Side-chain swaps in a nanobody against a Deinococcus E2/UBC family protein

An arginine stood out at this site, a positive charge set between a leucine and a glutamate on a helix of the target, an E2/UBC family protein from Deinococcus. Beside it lay a second helix, rich in alanine.

Target sequence: MTAVTSPVDLECVALDAAFPGASTRSLGDGSVLITLPQVALPDGWNQSVTAVYFTAPVNYPLANPDCFWADPALRLSGGALPANTNLTPLPDPGGLSTEPHLWFSWHVHSWTPGRDTLLSYARVIERRFQERR

Starting nanobody: QVQLVESGGGLVQAGGSLRLSCAASGSIVSMNVMGWYRQAPGKQRELVAVITSTGKTGYADSVEGRSTISSDNAKNTVYLQLSSLKPEDTAVYYCNAFRKRRGGGFIWEEYWGQGTQVTVSS

The two are predicted to dock like this:
């Protein structure tokens, strides 16, 4: 018997089908960290894949995920930092790496709760990677 | 390009059962995930059940133990069997399918049906 305790955990089943290895971890503030361990990157980056991390806020899906982290070493193929990025630690309630990761300031323009999902947000993230700047 | 058409909704007494069907105009074996959402009047749409291409399933707590999602690949159809129906199950039920395909990067295909009304009377 598989029990699903939150909308985030149920949606992670769908995420795993599209992003193998997708996982969730509850954080101390009540938010949930989602990990996508192998997100494919287009040409123009210094890697072919990156891990991606983002949080589902406490009142998800009424509030949307916002901004995300990628691998610490991810850069444009020429070595530059991408636009609107910084190196910041992952949200760490106790056990994740303290190494700064590449944080992207990338905001969802519109969010319709229930129609937009964690899968919708993962598509937003992949769309950011198509903009090699 | 793929169309999804739900059927099997209707009026049912509390404690009864319904089987919802989602017929796809194309192959469902290529979908990474298919599932059912529902939206009650004045409420947000919520995910009810999912089935993946490998047969893994998941259910919302509100229907756990009272629902079964399944597929018939030969008929390109996904089913949601609901039993022990309650008035709070009253909603429009939507089928959803998602496919991630390679192109010059990944191409995302998401499809929604138009919905089928389920009404549970007390």
């Amino acid at each position: 018997m598989t029990a699903v305790t939150s909308p985030v955990d149920l949606e992670c089943v769908a995420l795993d089908a599209a992003f193998p290895g997708a996982s969730t971890r509850s954080l101390g503030d009540g938010s949930v960290l989602i990990t996508l361990p192998q997100v494919a990157l287009p040409d123009g980056w210094n890697q072919s894949v990156t891990a991606v991390y983002f949080t589902a806020p406490v009142n998800y899906p009424l509030a949307n995920p916002d901004c995300f982290w990628a691998d610490p070493a991810l850069r444009l193929s020429g070595g530059a930092l991408p636009a609107n990025t910084n190196l910041t630690p992952l949200p760490d309630p106790g056990g994740l790496s303290t190494e700064p990761h590449l944080w992207f300031s990338w905001h969802v323009h519109s969010w319709t709760p229930g129609r937009d999902t964690l899968l919708s947000y993962a598509r937003v993230i992949e769309r950011r990677f198509q903009e090699r700047r | 390009q793929v169309q999804l058409v739900e059927s099997g909704g209707g009026l049912v007494q509390a404690g009864g059962s319904l089987r919802l069907s989602c017929a796809a105009s194309g192959s469902i074996v290529s979908m990474n995930v298919m599932g059912w959402y529902r939206q009650a009047p004045g409420k947000q749409r919520e995910l009810v059940a999912v089935i993946t291409s490998t047969g893994k399933t998941g259910y919302a707590d509100s229907v756990e133990g009272r629902s079964t999602i399944s597929s018939d690949n030969a008929k390109n159809t996904v089913y949601l069997q609901l039993s022990s129906l309650k008035p709070e199950d009253t909603a429009v039920y939507y089928c959803n399918a998602f496919r991630k395909r390679r192109g010059g990067g990944f191409i995302w295909e998401e499809y929604w049906g138009q919905g089928t009304q389920v009404t549970v009377s007390s």

Residues are numbered sequentially along each chain, without an antibody numbering scheme. Every structure and outcome here was predicted by computer, and none was measured.

The binder's CDR3 loop faced that arginine, Arg123, along with target Leu119 and Glu126, while CDR1 and CDR2 lay against the target helix carrying Val13, Ala14 and Ala17. All swaps were in the binder. Each mutant was built on the working design, the best so far, and compared with it.

Mutant 1. Lys100Arg changed a CDR3 lysine that lay against target Phe19 and formed a salt bridge with Glu126. The ranking was essentially unchanged, so the starting nanobody remained the working design. Arginine kept both interactions, suggesting that either long, positive side chain could do this job.

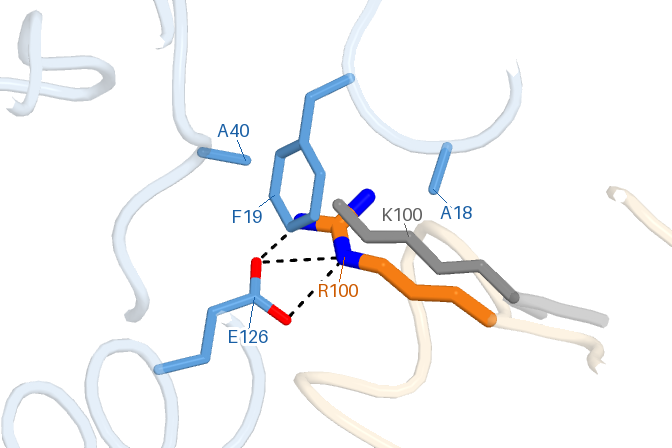
Lys100Arg near target Phe19 and Glu126, with the old side chain gray, the new one orange and target residues blue. These views use one predicted model apiece and draw its polar contacts as dashes; the text counts only contacts that most of the models share.

Mutant 2. Thr52Phe replaced a CDR2 threonine resting on target Ala17. The predicted effect was strongly negative, and no reliable binding arrangement emerged. An alanine lets a partner approach the helix closely, which probably left too little room for a phenyl ring.

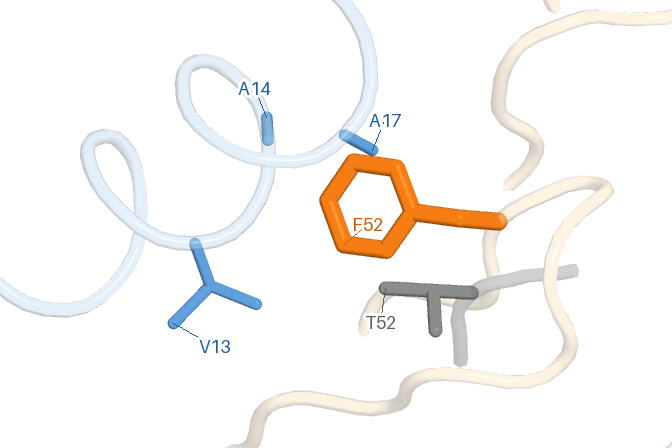
Thr52Phe beside target Val13, Ala14 and Ala17.

Mutant 3. Asn32Phe in CDR1 came with Trp108Asp in CDR3. The asparagine had touched target Ala17 and hydrogen-bonded to its backbone. The tryptophan had covered target Phe19, Leu119, Ala122, Arg123 and Glu126, hydrogen-bonding to the last. This mutant ranked far lower and could not be placed with confidence. Losing the backbone bond or putting a charge on a largely nonpolar patch could each have been responsible.

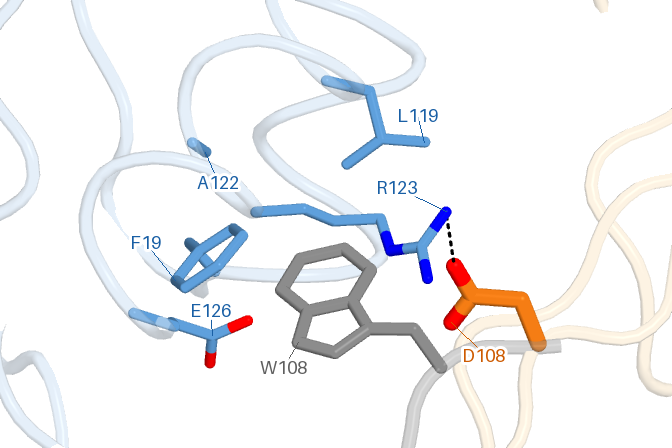
Trp108Asp with target Phe19, Leu119, Ala122, Arg123 and Glu126.

Mutant 4. Tyr59Glu altered a CDR2 residue that only grazed target Val4 and Leu10, and Phe106Val a CDR3 residue lying on target Ala40. The predicted effect was neutral, and neither swap was kept. Glu59 stayed peripheral, Val106 leaned on target Glu126, and binder Lys100 gained a hydrogen bond to the backbone of target Ala18. Neither ring seemed essential, though opposing effects could have cancelled.

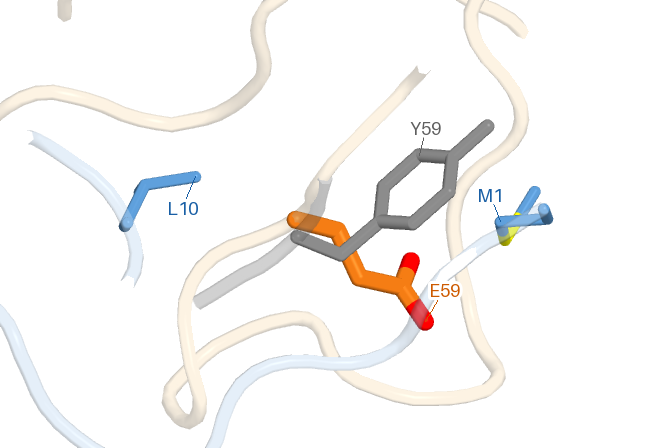
Tyr59Glu near target Met1 and Leu10.

Mutant 5. Phe98Asp, at a CDR3 position touching target Ala18 and Leu119, was combined with Lys100Arg, at the lysine contacting target Phe19 and Glu126. The pair ranked higher and became the working design. Asp98 still touched Leu119 and added a salt bridge to target Arg123, while Arg100 preserved the lysine's contacts. Binder Asn32 lost its hold on target Ala17. Since Lys100Arg alone had been neutral, the new charge pair was the likelier source of the gain, although the swaps may have cooperated.

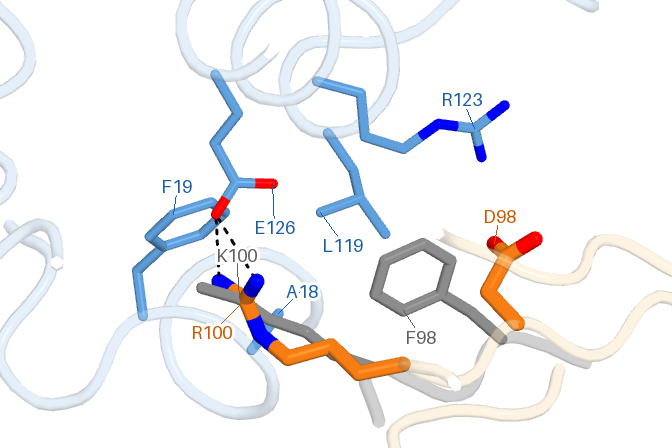
Phe98Asp and Lys100Arg among target Ala18, Phe19, Leu119, Arg123 and Glu126.

Mutant 6. Arg100His exchanged the arginine that bridged to target Glu126 and rested on Phe19. The effect was predicted to be negative. Histidine offered Glu126 only a hydrogen bond and left Phe19, though binder Asn32 regained target Ala17. Shorter and mostly uncharged, it probably lacked the reach and charge that lysine and arginine shared.

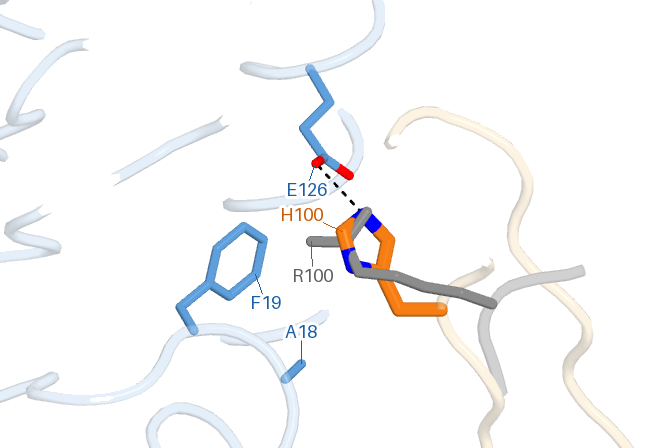
Arg100His near target Ala18, Phe19 and Glu126.

Mutant 7. Val33Leu lengthened a CDR1 side chain sitting on target Ala14. It ranked below the working design. Leucine still touched Ala14, but contacts disappeared elsewhere, including binder Asp98 with target Leu119 and binder Phe106 with target Leu41. The extra bulk may have nudged the nanobody out of a close fit.

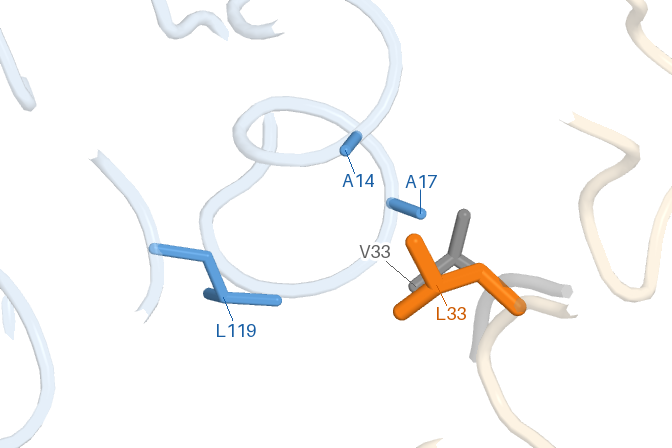
Val33Leu beside target Ala14, Ala17 and Leu119.

Mutant 8. Phe106Ser removed a ring that, in the working design, spanned target Ala40, Leu41, Pro42 and Gln130. The ranking fell. Serine made no lasting contact with the target, and was perhaps too small and polar for a position where valine had earlier found something to lean on.

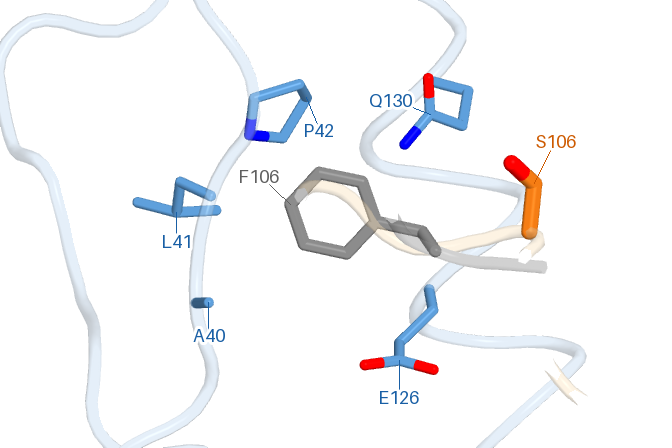
Phe106Ser facing target Ala40, Leu41, Pro42, Glu126 and Gln130.

Mutant 9. Phe106Thr replaced the same ring, while Trp108Leu replaced the tryptophan that touched target Ala18, Phe19, Leu119 and Arg123 and hydrogen-bonded to Glu126. Together they had a positive predicted effect, and both were carried forward. Thr106 only brushed the target. Leu108 gave up Phe19 but kept Ala18, Leu119 and Arg123, bonding to Glu126 through its own backbone. Binder Asn32 recovered its hydrogen bond to the backbone of target Ala17. A slimmer loop may have settled more easily, but this comparison could not divide the credit.

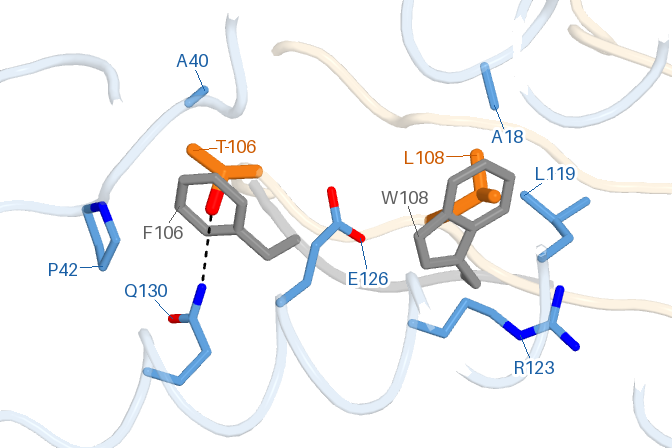
Phe106Thr and Trp108Leu with target Ala18, Ala40, Pro42, Leu119, Arg123, Glu126 and Gln130.

Mutant 10. Thr52Asp changed the threonine on target Ala17, and Glu110Asp shortened a CDR3 glutamate that lay along target Arg123 in a salt bridge. The mutant ranked lower. It docked differently, with Asp52 on target Leu62 and Asp110 on target Ser6. Either a charge against the alanine or a shorter reach toward the arginine might have unsettled the original arrangement.

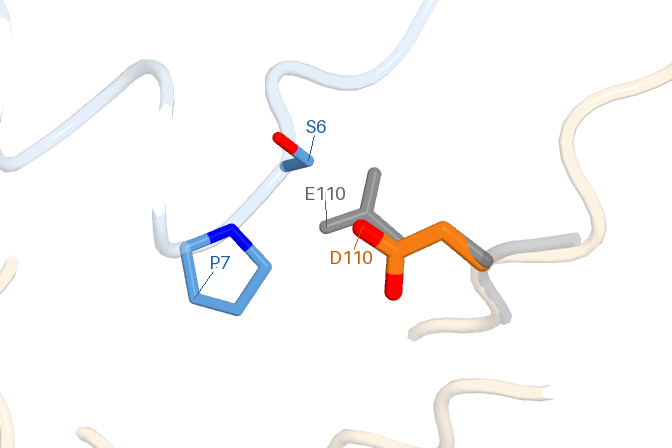
Glu110Asp near target Ser6 and Pro7, with the earlier binder overlaid on the mutant's pose.

Mutant 11. Gly58Ser added a side chain where CDR2 skimmed target Val4 and Leu10. Alongside it, Leu108Gln changed the leucine that contacted target Ala18, Leu119, Arg123 and Glu126. The ranking dropped sharply, and the modelled placement was unreliable. A polar amide may have suited the nonpolar patch poorly, or position 58 may have had no room to spare.

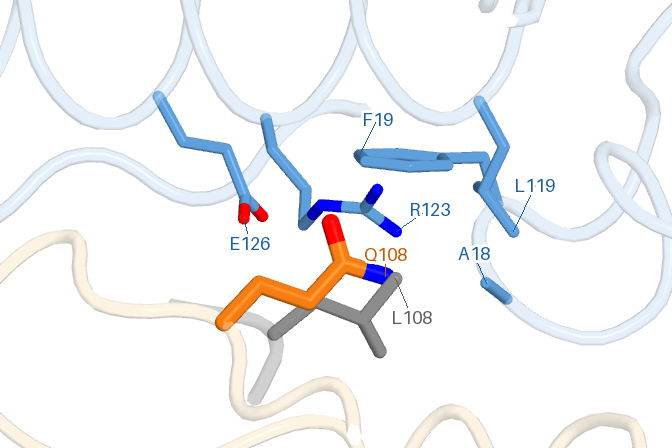
Leu108Gln overlaid on the working design's pose, near target Ala18, Phe19, Leu119, Arg123 and Glu126.

Mutant 12. Tyr59Met, at the tyrosine grazing target Val4 and Leu10, accompanied Arg100Tyr, at the arginine now bonded to both target Glu126 and the backbone of Ala18. The predicted effect was large and negative. The binder shifted, with Met59 still marginal and Tyr100 lying on target Ala17, Ala18 and Leu119. Loss of the Glu126 salt bridge was a plausible cause, as with histidine, though the tyrosine was not tested alone.

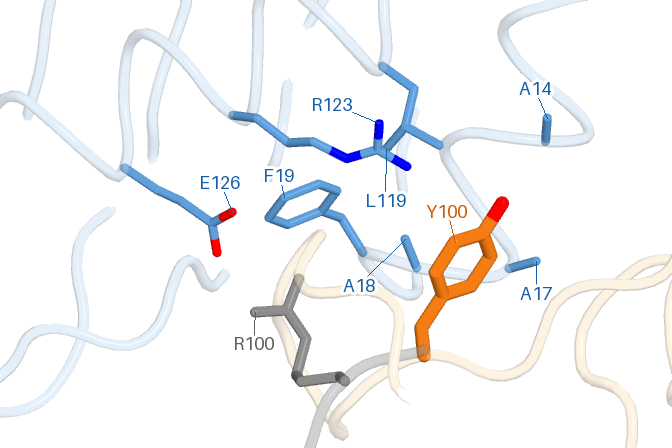
Arg100Tyr among target Ala17, Ala18, Phe19, Leu119, Arg123 and Glu126.

Mutant 13. Leu108Trp restored the original residue in place of the leucine touching target Ala18, Leu119, Arg123 and Glu126. This single swap ranked much lower. Tryptophan reached all those residues and Phe19 too, while binder Ile107 lost touch with target Gln130. The contacts did not readily explain so large a drop, but leucine was clearly preferred in a loop carrying Thr106.

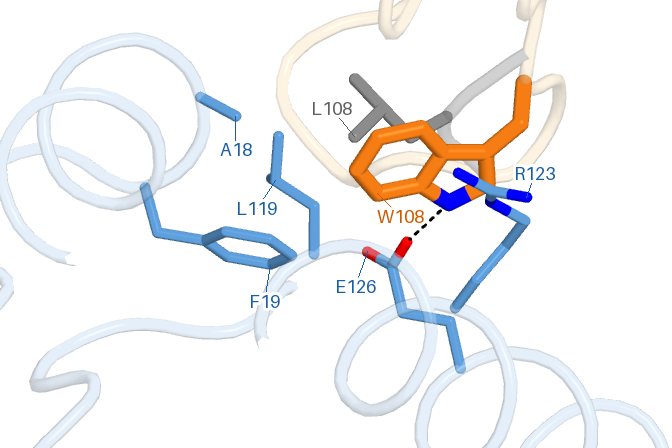
Leu108Trp against target Ala18, Phe19, Leu119, Arg123 and Glu126.

Mutant 14. Gly104Asp changed a CDR3 glycine that had no consistent contact with the target. The predicted effect was positive, making this the working design. Aspartate also stayed clear of the target, but nearby binder Thr106 now rested on target Leu41 and Pro42. The benefit was probably indirect, perhaps because replacing a flexible glycine favored a better-fitting loop shape.

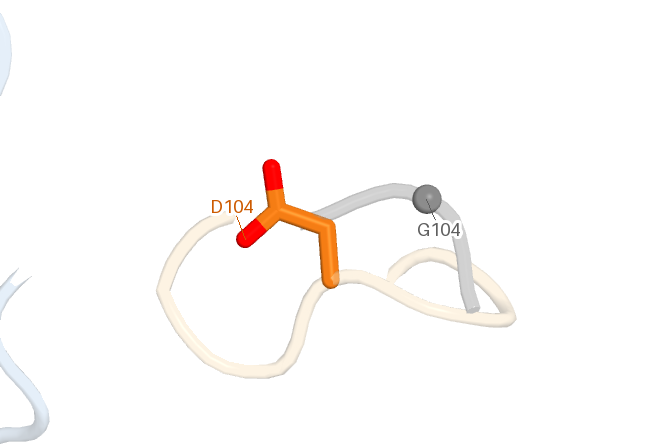
Gly104Asp, with no target residue near enough to be drawn.

Mutant 15. Asp98Trp replaced the aspartate touching target Leu119 and paired with Arg123. Arg100Tyr replaced the arginine contacting target Ala18, Phe19 and Glu126. The mutant ranked far below the working design. Trp98 lay on target Leu119, Ser120 and Arg123, and Tyr100 on Ala18, but both salt bridges were gone. Binder Thr106 lost contacts, and binder Asp104 approached the like-charged target Asp43. Aromatic packing apparently could not replace the charge pairs, though the swaps' separate costs were unknown.

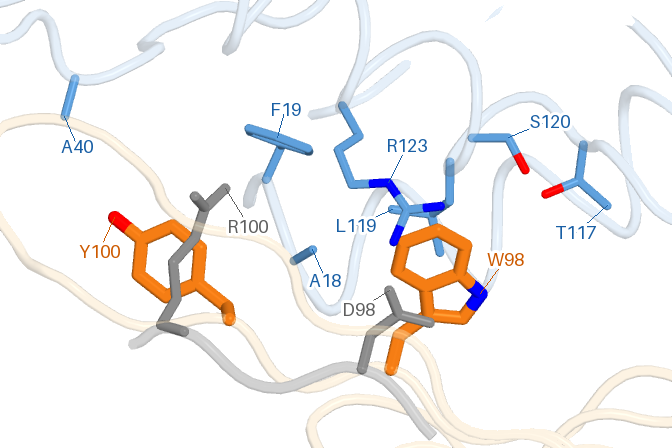
Asp98Trp and Arg100Tyr near target Ala18, Phe19, Leu119, Ser120 and Arg123.

Mutant 16. Gly58Ile enlarged the glycine that lightly touched target Leu10, and Glu110Asp shortened the glutamate bridging to target Arg123. A strongly negative effect was predicted, with no trustworthy docking. Crowding near Leu10 or a weakened salt bridge could explain it. Both positions had also featured in earlier lower-ranked pairs, but neither was ever changed alone.

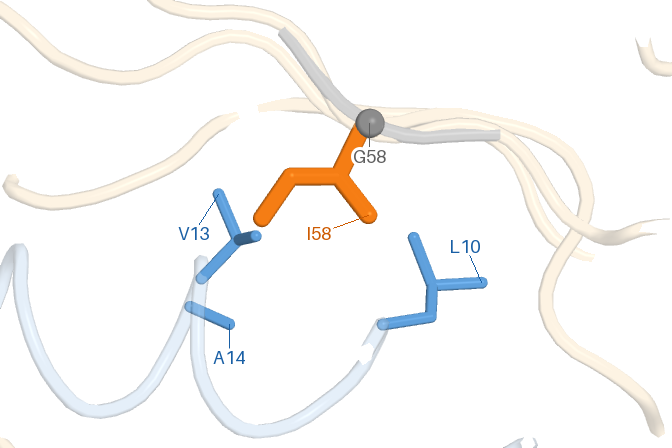
Gly58Ile overlaid on the working design's pose, beside target Leu10, Val13 and Ala14.

The best design overall was mutant 14, carrying Phe98Asp, Lys100Arg, Gly104Asp, Phe106Thr and Trp108Leu, all in CDR3. It ranked far higher than the starting nanobody, and its interface was predicted with confidence.

Final nanobody: QVQLVESGGGLVQAGGSLRLSCAASGSIVSMNVMGWYRQAPGKQRELVAVITSTGKTGYADSVEGRSTISSDNAKNTVYLQLSSLKPEDTAVYYCNADRRRRGDGTILEEYWGQGTQVTVSS

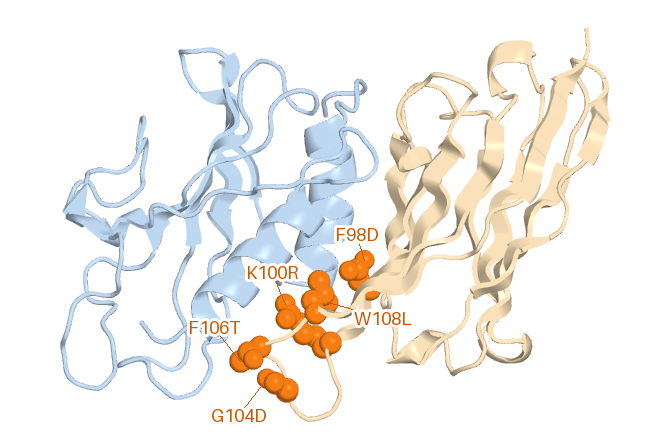
The final complex, with the target pale blue, the binder pale orange and side chains that differ from the start as orange spheres.

The predictions favored a CDR3 that matched the charges of the target helix: aspartate at binder position 98 and glutamate at 110 for target Arg123, and a long, positive side chain at 100 for target Glu126. At binder position 108 they favored leucine, a medium-sized nonpolar residue, against target Ala18 and Leu119. Threonine at 106 fitted beside target Ala40, Leu41 and Pro42, apparently helped by aspartate at 104. On the alanine-rich helix, compact binder residues fared best, with Val33 on target Ala14, Thr52 on Ala17 and Asn32 bonding to the backbone.

The predictions disfavored extra bulk at binder positions 33 and 52, histidine at 100, serine at 106, and tryptophan at 108 alongside Thr106. On the weaker evidence of paired swaps, they also argued against tyrosine at 100, tryptophan at 98, aspartate or glutamine at 108, any side chain at 58, and a shorter acid at 110.